User: The target is a bacterial NifU family protein, possibly a single domain of it: MGEVLSKEDLVREFLESIKPALLRHEGDVELHKIEDNVIYLKFNGACVDCNVRPESMFPMLKMMLMNKFPWVKDVVDLTV
The starting binder is this antibody Fv: VH: EVQLQQSGPELVKPGASVKMSCKASGYEFTDYLMHWVKQKPGQGLEWIGYINPEKGVAKYNEKFKGKATLTSDKSSSTAYMELSSLASEDSAVYYCAREGLTPDDYYWGQGTLVTVSA VL: NIMMTQSPSSLAVSAGEKVTMSCKSSQSLLLEEFGINFLAWYQQKPGQSPKLLIYWGSTRKSGVPDRFTGSGSGTDFTLTISSVQAEDLAVYYCHQGLFDYTFGGGTKLEIK

Modelled complex:
Amino acid sequence: MGEVLSKEDLVREFLESIKPALLRHEGDVELHKIEDNVIYLKFNGACVDCNVRPESMFPMLKMMLMNKFPWVKDVVDLTV
Amino acid sequence: EVQLQQSGPELVKPGASVKMSCKASGYEFTDYLMHWVKQKPGQGLEWIGYINPEKGVAKYNEKFKGKATLTSDKSSSTAYMELSSLASEDSAVYYCAREGLTPDDYYWGQGTLVTVSA
Amino acid sequence: NIMMTQSPSSLAVSAGEKVTMSCKSSQSLLLEEFGINFLAWYQQKPGQSPKLLIYWGSTRKSGVPDRFTGSGSGTDFTLTISSVQAEDLAVYYCHQGLFDYTFGGGTKLEIK
Repeated sequence: MGEVLSKEDLVREFLESIKPALLRHEGDVELHKIEDNVIYLKFNGACVDCNVRPESMFPMLKMMLMNKFPWVKDVVDLTV
Repeated sequence: EVQLQQSGPELVKPGASVKMSCKASGYEFTDYLMHWVKQKPGQGLEWIGYINPEKGVAKYNEKFKGKATLTSDKSSSTAYMELSSLASEDSAVYYCAREGLTPDDYYWGQGTLVTVSA
Repeated sequence: NIMMTQSPSSLAVSAGEKVTMSCKSSQSLLLEEFGINFLAWYQQKPGQSPKLLIYWGSTRKSGVPDRFTGSGSGTDFTLTISSVQAEDLAVYYCHQGLFDYTFGGGTKLEIK
């Protein structure tokens, strides 16, 4: 019998699945926390300072996570 | 182990309704969307819709609005599909399918055969 | 809203031969920001539920033999079986599940 995965485990596995695509942009994304069914993400590497992150990459990732996981209320980009 | 156990085959008359079930085990029921897919004998796969078991809301393929109704029960970890106003074109195998972690992957139930016969 | 068209509808080949089959979508499935094509290939053997072979256009799912290769981008995709075996008798479907969950009409592979 397999273990029941936590919401954090599910999100981390999804993020790992897209990691090869993010590495094409010399960047990475990690799950910072889940609080009240809101996913908080941080981007690392070249993605921190590029216009692609806020204008297209983050909005697309948010859409995928909200469509993938029925419990998600929102996804927030914490990257400064 | 993820398991989706679907209810048994149905033989029904034209104009009737049928409600089938998909009982889930081996995972947290409300963490994943549950899809329903139609397959007529010898034909391809057709997406009917999904139920969001956390929020209790469904999304439908436009072709199946008014034909299919998707519901779920958190306490029994069971998804349901009701087909109304049955006609011969509704004779098919109906699968429930849970979204997987791998993109575009699903865990499939064994299917429920519906036969509409006069 | 995305339509998926597969060709040919059926084909028959001898074991050991190479097979290609086509899937065309009505819109691009390429997410340029990620360099990912949201296109999957499924195998459905007689009497069985569908089984995922390829996702993201070309990524082989764990346990799928190397003879299965997905290629193409945007709107045009190809599944290739480099040396067909008897166990590959199946219908093959392309699929996209981004928003409008769509399967192609299928390509039936028979072994002579």
Where do they meet?

Reply: The structures here are predicted, and every verdict on binding is computed from them rather than measured. Numbering runs sequentially along each chain, and antibody residues are marked heavy or light.

The site combines helices and loops. The heavy chain covers target K7, L10, P70 and W71, while heavy E99 forms a salt bridge with target K68. The light chain meets a largely hydrophobic patch that includes target A21, L22, M57, M60, L61 and M64.

User: Heavy T30 in CDR-H1 grazes target P70 and W71. Heavy N52 in CDR-H2 rests on that proline and hydrogen-bonds to its backbone. With heavy T30S and N52D, would the antibody hold on more firmly?

Reply: No, less firmly, by prediction. The variant has no reliable pose. Aspartate cannot donate a side-chain hydrogen bond as asparagine does, which may matter, but neither replacement is tested alone.

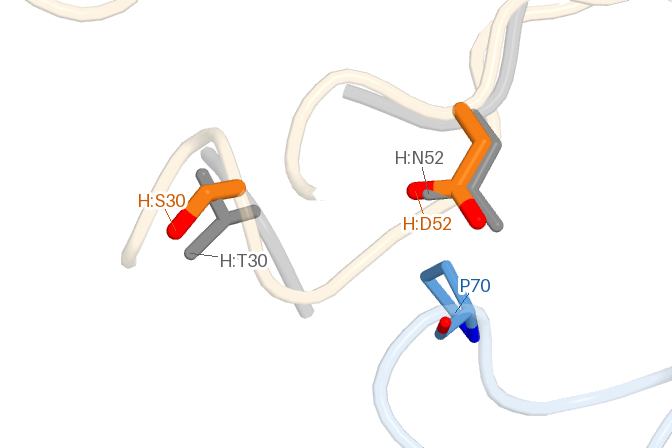
Heavy T30S and N52D are overlaid on the earlier pose near target P70, with old side chains gray, new ones orange and the target blue. Here and below, any dashes link polar atoms that lie close in one sampled model; the discussion ignores those that don't recur across predictions.

User: Heavy Y32 in CDR-H1 lies against target L10. Would heavy Y32D tighten or loosen the grip?

Reply: The prediction is a looser grip. The new contacts are uncertain, but a short, charged side chain is probably a poor partner for leucine.

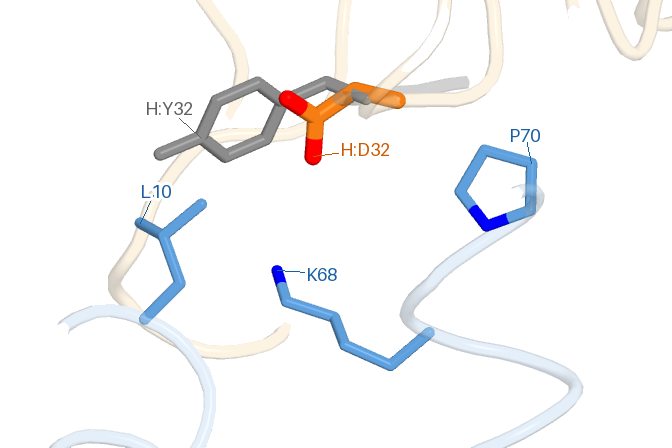
Heavy Y32D is shown with target L10, K68 and P70.

User: Heavy L101 in CDR-H3 also touches target L10. Does heavy L101F leave affinity intact?

Reply: No, predicted affinity drops. The larger, rigid ring may not fit, though there is no dependable structure to confirm crowding.

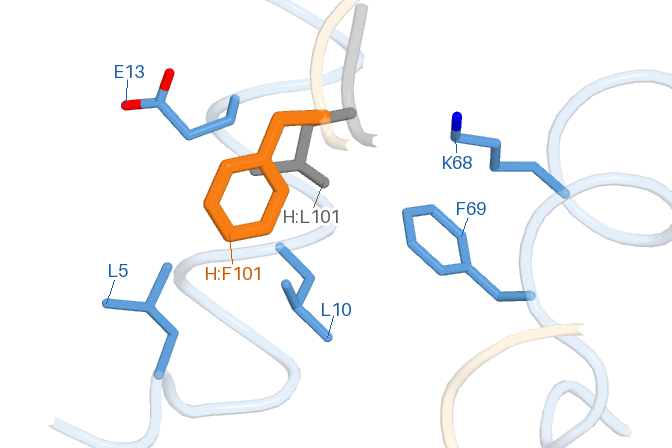
Heavy L101F is shown with target L10, E13, K68 and F69.

User: Heavy T102 in CDR-H3 only brushes target K68. Does heavy T102K give the target a stronger partner?

Reply: Yes, a stronger predicted partner, and this variant becomes the parent sequence. The lysine still only brushes target K68. Elsewhere, heavy K55 loses its hydrogen bond to the backbone of target V72, and light F34 loses contact with target M64. These contacts do not explain the gain.

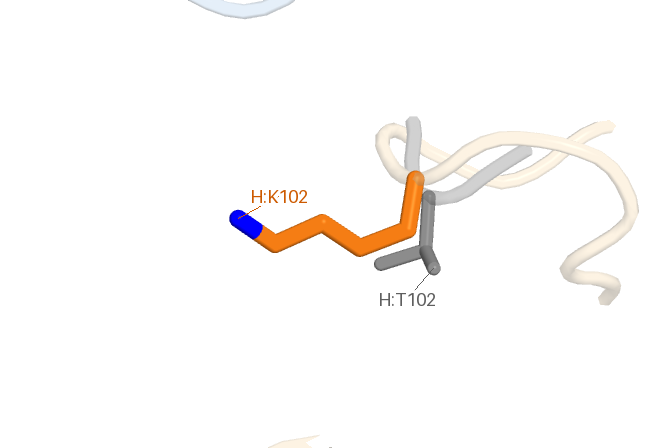
Heavy T102K is shown with no target residue near enough to draw.

User: Heavy E28 in CDR-H1 just reaches target V4. If heavy E28Q were the only difference from the parent sequence, would binding remain the same?

Reply: Yes, it is expected to stay about the same, so heavy E28 remains. Glutamine settles against target V4, and light F34 regains target M64, with no clear benefit.

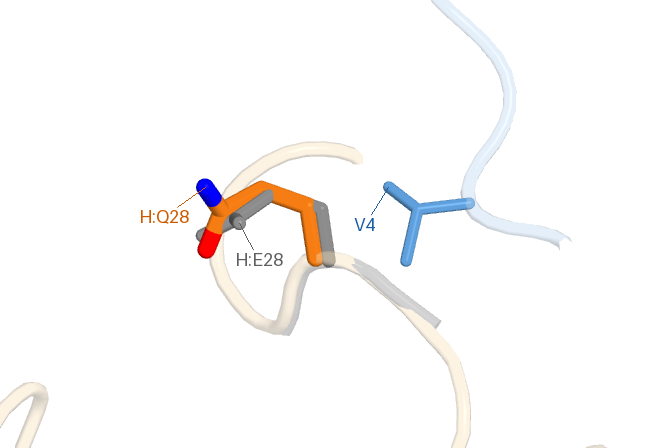
Heavy E28Q is shown beside target V4.

User: Heavy L33 in CDR-H1 sits against target P70, while light I36 in CDR-L1 skims target A21 and R24. Does a variant with heavy L33A and light I36A hold on as well as before?

Reply: No, it is predicted to hold on less well, and its placement is uncertain. Trimming to alanine probably removes useful hydrophobic surface, but either replacement could be responsible.

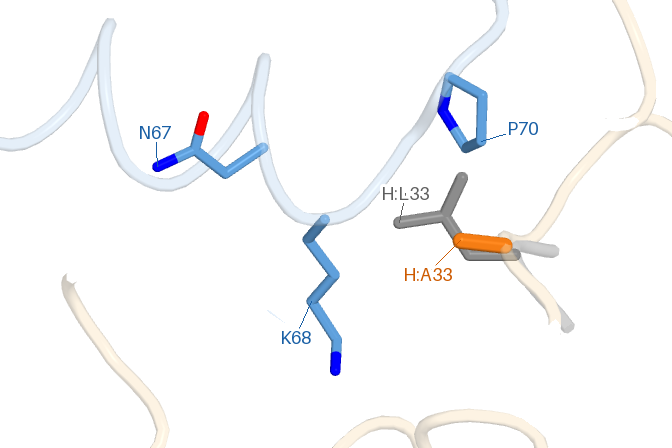
Heavy L33A is shown with target N67, K68 and P70.

User: In the parent sequence, heavy D31 in CDR-H1 contacts target L10 and W71. Would heavy D31Y make the hold firmer?

Reply: Yes, far firmer in the prediction, and it joins heavy T102K in the parent sequence. Tyrosine lies against target S6, K7, L10 and W71. Heavy E28 also gains packing with target V4, and heavy L101 with target E13. A broad ring likely suits the leucine, the tryptophan and the lysine's hydrocarbon stem better than a small carboxylate does.

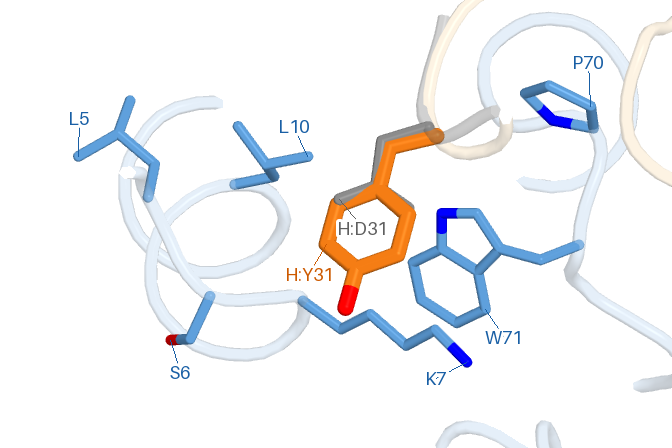
Heavy D31Y is shown with target S6, K7, L10 and W71.

User: Light F34 in CDR-L1 nestles among target A21, M57, M60, L61 and M64. Would light F34E tighten or loosen the grip?

Reply: It is predicted to loosen it greatly. No trustworthy pose emerges. Glutamate would put a charge among nonpolar side chains, probably sacrificing the ring's packing while paying to shed water.

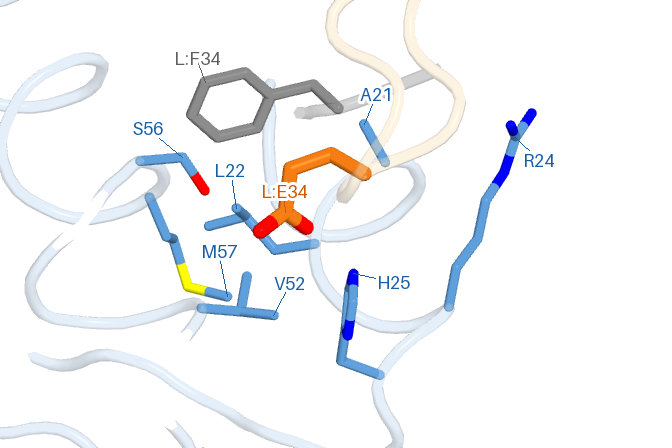
Light F34E is shown with target A21, L22, H25 and M57.

User: Heavy Y31 now covers target S6, K7, L10 and W71. Does heavy Y31Q leave affinity intact?

Reply: No, computed affinity drops. Of those partners, glutamine keeps only target L10. Heavy E28 loses target V4, although heavy L101 picks up target L10 and F69. A narrow, polar side chain seems unable to replace the ring's broad face.

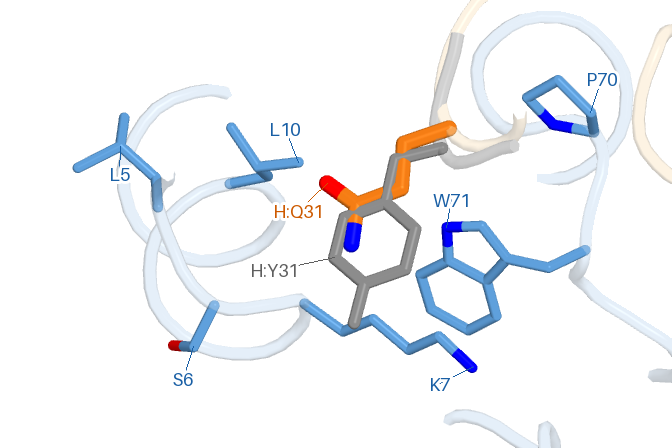
Heavy Y31Q is shown with target S6, K7, L10 and W71.

User: Heavy G26 in CDR-H1 has no consistent target contact, while heavy Y31 covers that same patch. Do heavy G26Q and Y31E together make a stronger partner?

Reply: No, a far weaker one is predicted, with no settled binding geometry. Losing the ring is a plausible cause, but replacing a flexible glycine could also disturb the loop, and the effects cannot be separated.

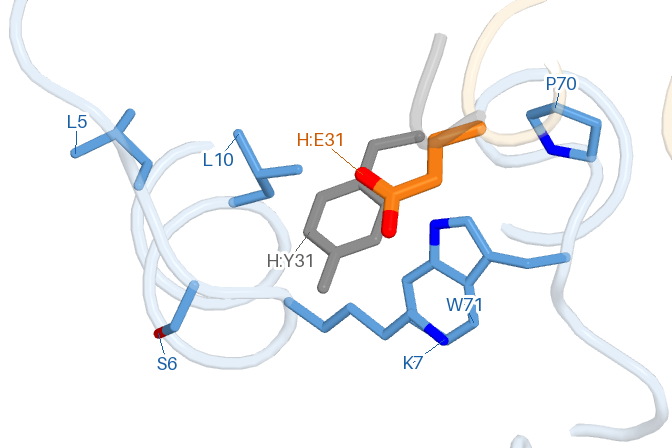
Heavy Y31E is shown with target K7, L10, P70 and W71.

User: If heavy Y31F were the only difference, removing just the hydroxyl from the ring on that patch, would binding remain the same?

Reply: Yes, modelled binding is about the same, and tyrosine stays. Phenylalanine keeps target S6, K7, L10 and W71, suggesting that the ring does the work and the hydroxyl is dispensable.

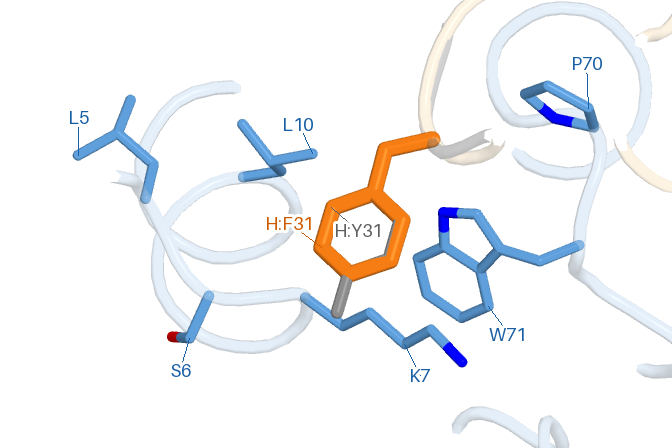
Heavy Y31F is shown with target S6, K7, L10 and W71.

User: Does the heavy Y31R variant, with arginine in place of that ring, still hold on as well?

Reply: No, its predicted hold is much weaker. Yet arginine touches target K7, L10 and W71 and hydrogen-bonds to the backbone of target L5. Heavy L101 gains target L10, while heavy P53 loses target P70 and light F38 loses target M64. Positive charge beside target K7 may be costly, and an added hydrogen bond need not make up for a lost ring.

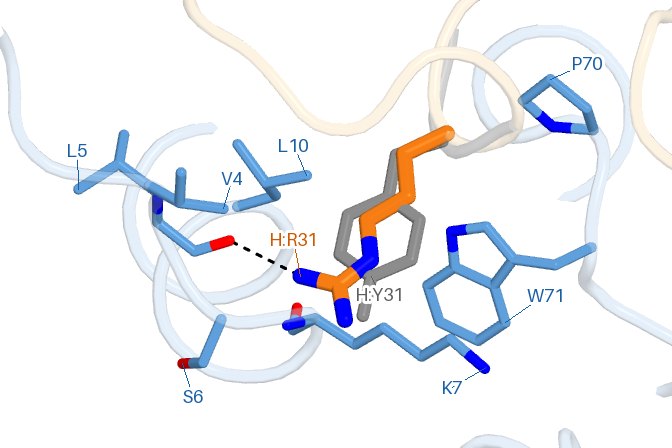
Heavy Y31R is shown with target L5, K7, L10 and W71.

User: Light E33 in CDR-L1 touches target S56 and makes a backbone hydrogen bond with target H25. With light E33Q, would the antibody hold on more firmly?

Reply: No, about as firmly as before, by prediction, so it is not kept. Glutamine contacts target S56 and M60 without that hydrogen bond, perhaps an even trade. The negative charge appears unnecessary.

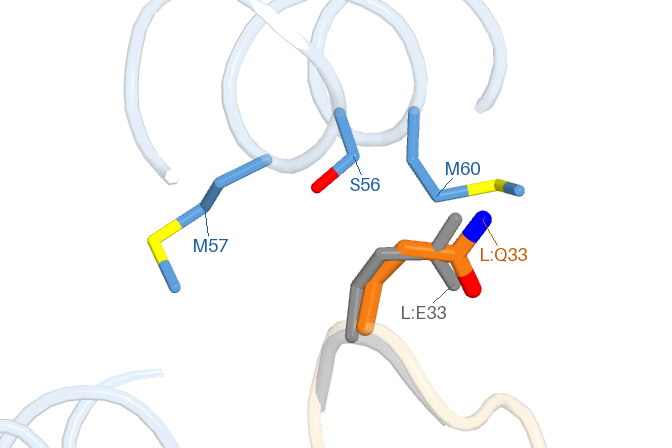
Light E33Q is shown with target S56, M57 and M60.

User: Light G35 in CDR-L1 makes only glancing contact with target R24. Would light G35D tighten or loosen the grip?

Reply: Likely neither, according to the prediction, and glycine stays. Aspartate makes a salt bridge and a backbone hydrogen bond with target R24. The attraction may only repay the cost of drawing both charges away from water.

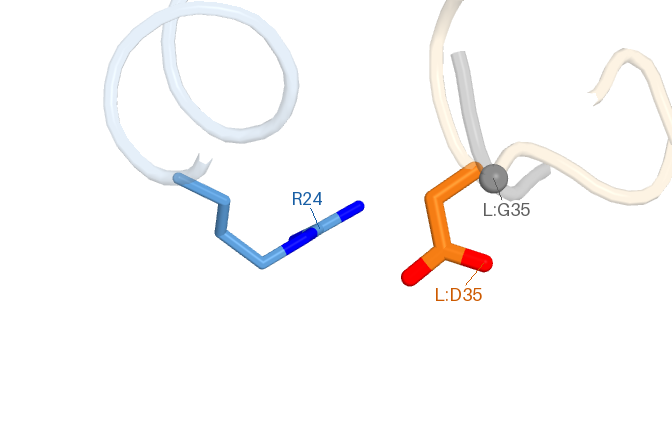
Light G35D is shown beside target R24.

User: Heavy E54 in CDR-H2 rests on target P70 and W71, and heavy L101 on target E13. Do heavy E54Y and L101V leave affinity unchanged?

Reply: No, predicted affinity increases, and both enter the parent sequence. Tyrosine keeps target P70 and W71 and adds a hydrogen bond to target N37. Valine fits against target L10, E13, F14 and F69. Heavy V101 and K102 both form backbone hydrogen bonds with target K68, and heavy E99 gains packing there.

The ring may suit proline and tryptophan, and compact valine may let CDR-H3 sit closer, consistent with phenylalanine faring poorly there. Neither replacement can be credited alone.

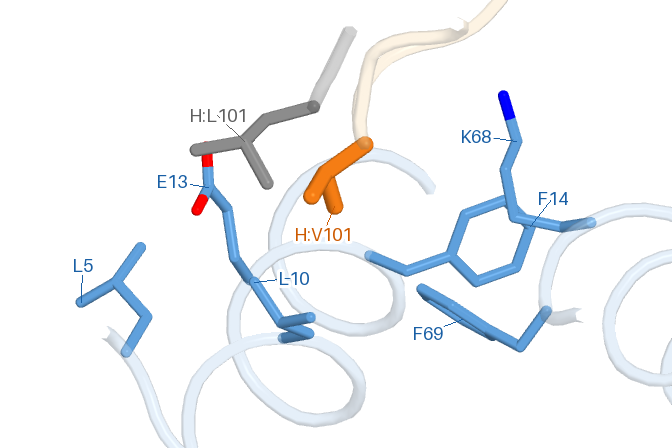
Heavy L101V is shown with target L10, E13, F14, K68 and F69.

User: Heavy Y32 still lies against target L10, and light G35 now has no lasting contact. Do heavy Y32L and light G35D give a stronger partner?

Reply: No, a roughly equivalent one is predicted, so neither is kept. Leucine contacts target F69, and aspartate again makes its salt bridge and backbone hydrogen bond with target R24. However, the hydrogen bonds from heavy N52 to target P70 and from heavy V101 to target K68 disappear. Heavy position 32 seems to tolerate a hydrophobic replacement better than an acidic one, though gains and losses may cancel here.

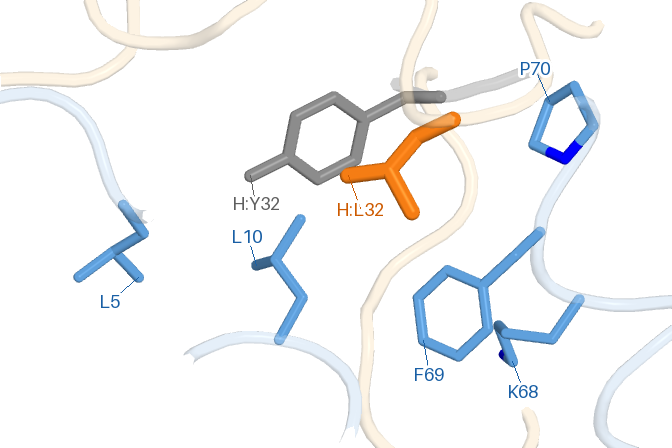
Heavy Y32L is shown with target L10, K68, F69 and P70.

User: Heavy E28 now rests against target V4. If heavy E28T were the only difference, would binding remain the same?

Reply: Yes, computed binding is about the same, and the parent sequence stands. Threonine only grazes target V4 and L5. Together with the glutamine variant, this suggests that the contact contributes little.

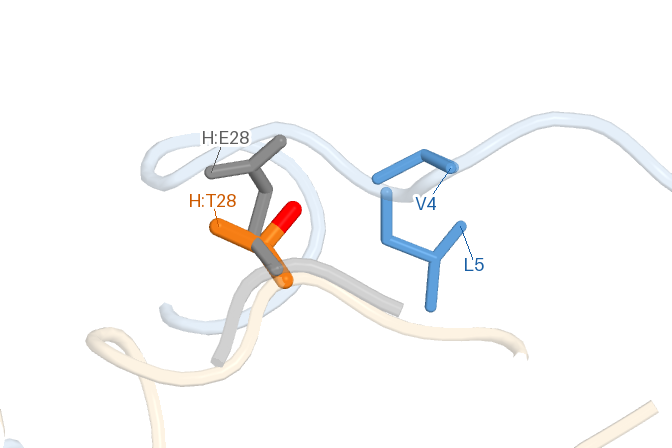
Heavy E28T is shown with target V4 and L5.

User: Which design comes out best, and what does this target want from a binder?

Reply: The best carries heavy D31Y, E54Y, L101V and T102K, and is predicted to bind far better than the start. Its sequence is: VH: EVQLQQSGPELVKPGASVKMSCKASGYEFTYYLMHWVKQKPGQGLEWIGYINPYKGVAKYNEKFKGKATLTSDKSSSTAYMELSSLASEDSAVYYCAREGVKPDDYYWGQGTLVTVSA VL: NIMMTQSPSSLAVSAGEKVTMSCKSSQSLLLEEFGINFLAWYQQKPGQSPKLLIYWGSTRKSGVPDRFTGSGSGTDFTLTISSVQAEDLAVYYCHQGLFDYTFGGGTKLEIK

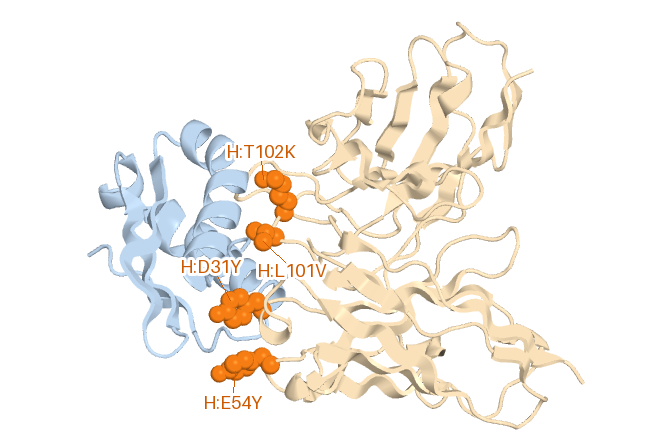
The final complex shows the target in pale blue and the antibody in pale orange, with changed side chains as orange spheres.

The predictions most clearly favor two aromatic anchors: tyrosine or phenylalanine at heavy 31, against target K7, L10 and W71, and phenylalanine at light 34, in the methionine-rich patch. They also favor heavy Y54 and compact heavy V101 as a pair, and lysine at heavy 102 for unclear reasons. Heavy E99 and the CDR-H3 backbone hold target K68, while heavy L33 and N52 hold target P70. Heavy 32 appears to need hydrophobic bulk.

The predictions disfavor charged or amide side chains at heavy 31, acids at heavy 32 or light 34, and phenylalanine at heavy 101. The same goes for trimming heavy L33 and light I36 together, or combining heavy T30S with N52D. The replacements at heavy 28, light 33 and light 35 make little predicted difference, even when they add a salt bridge.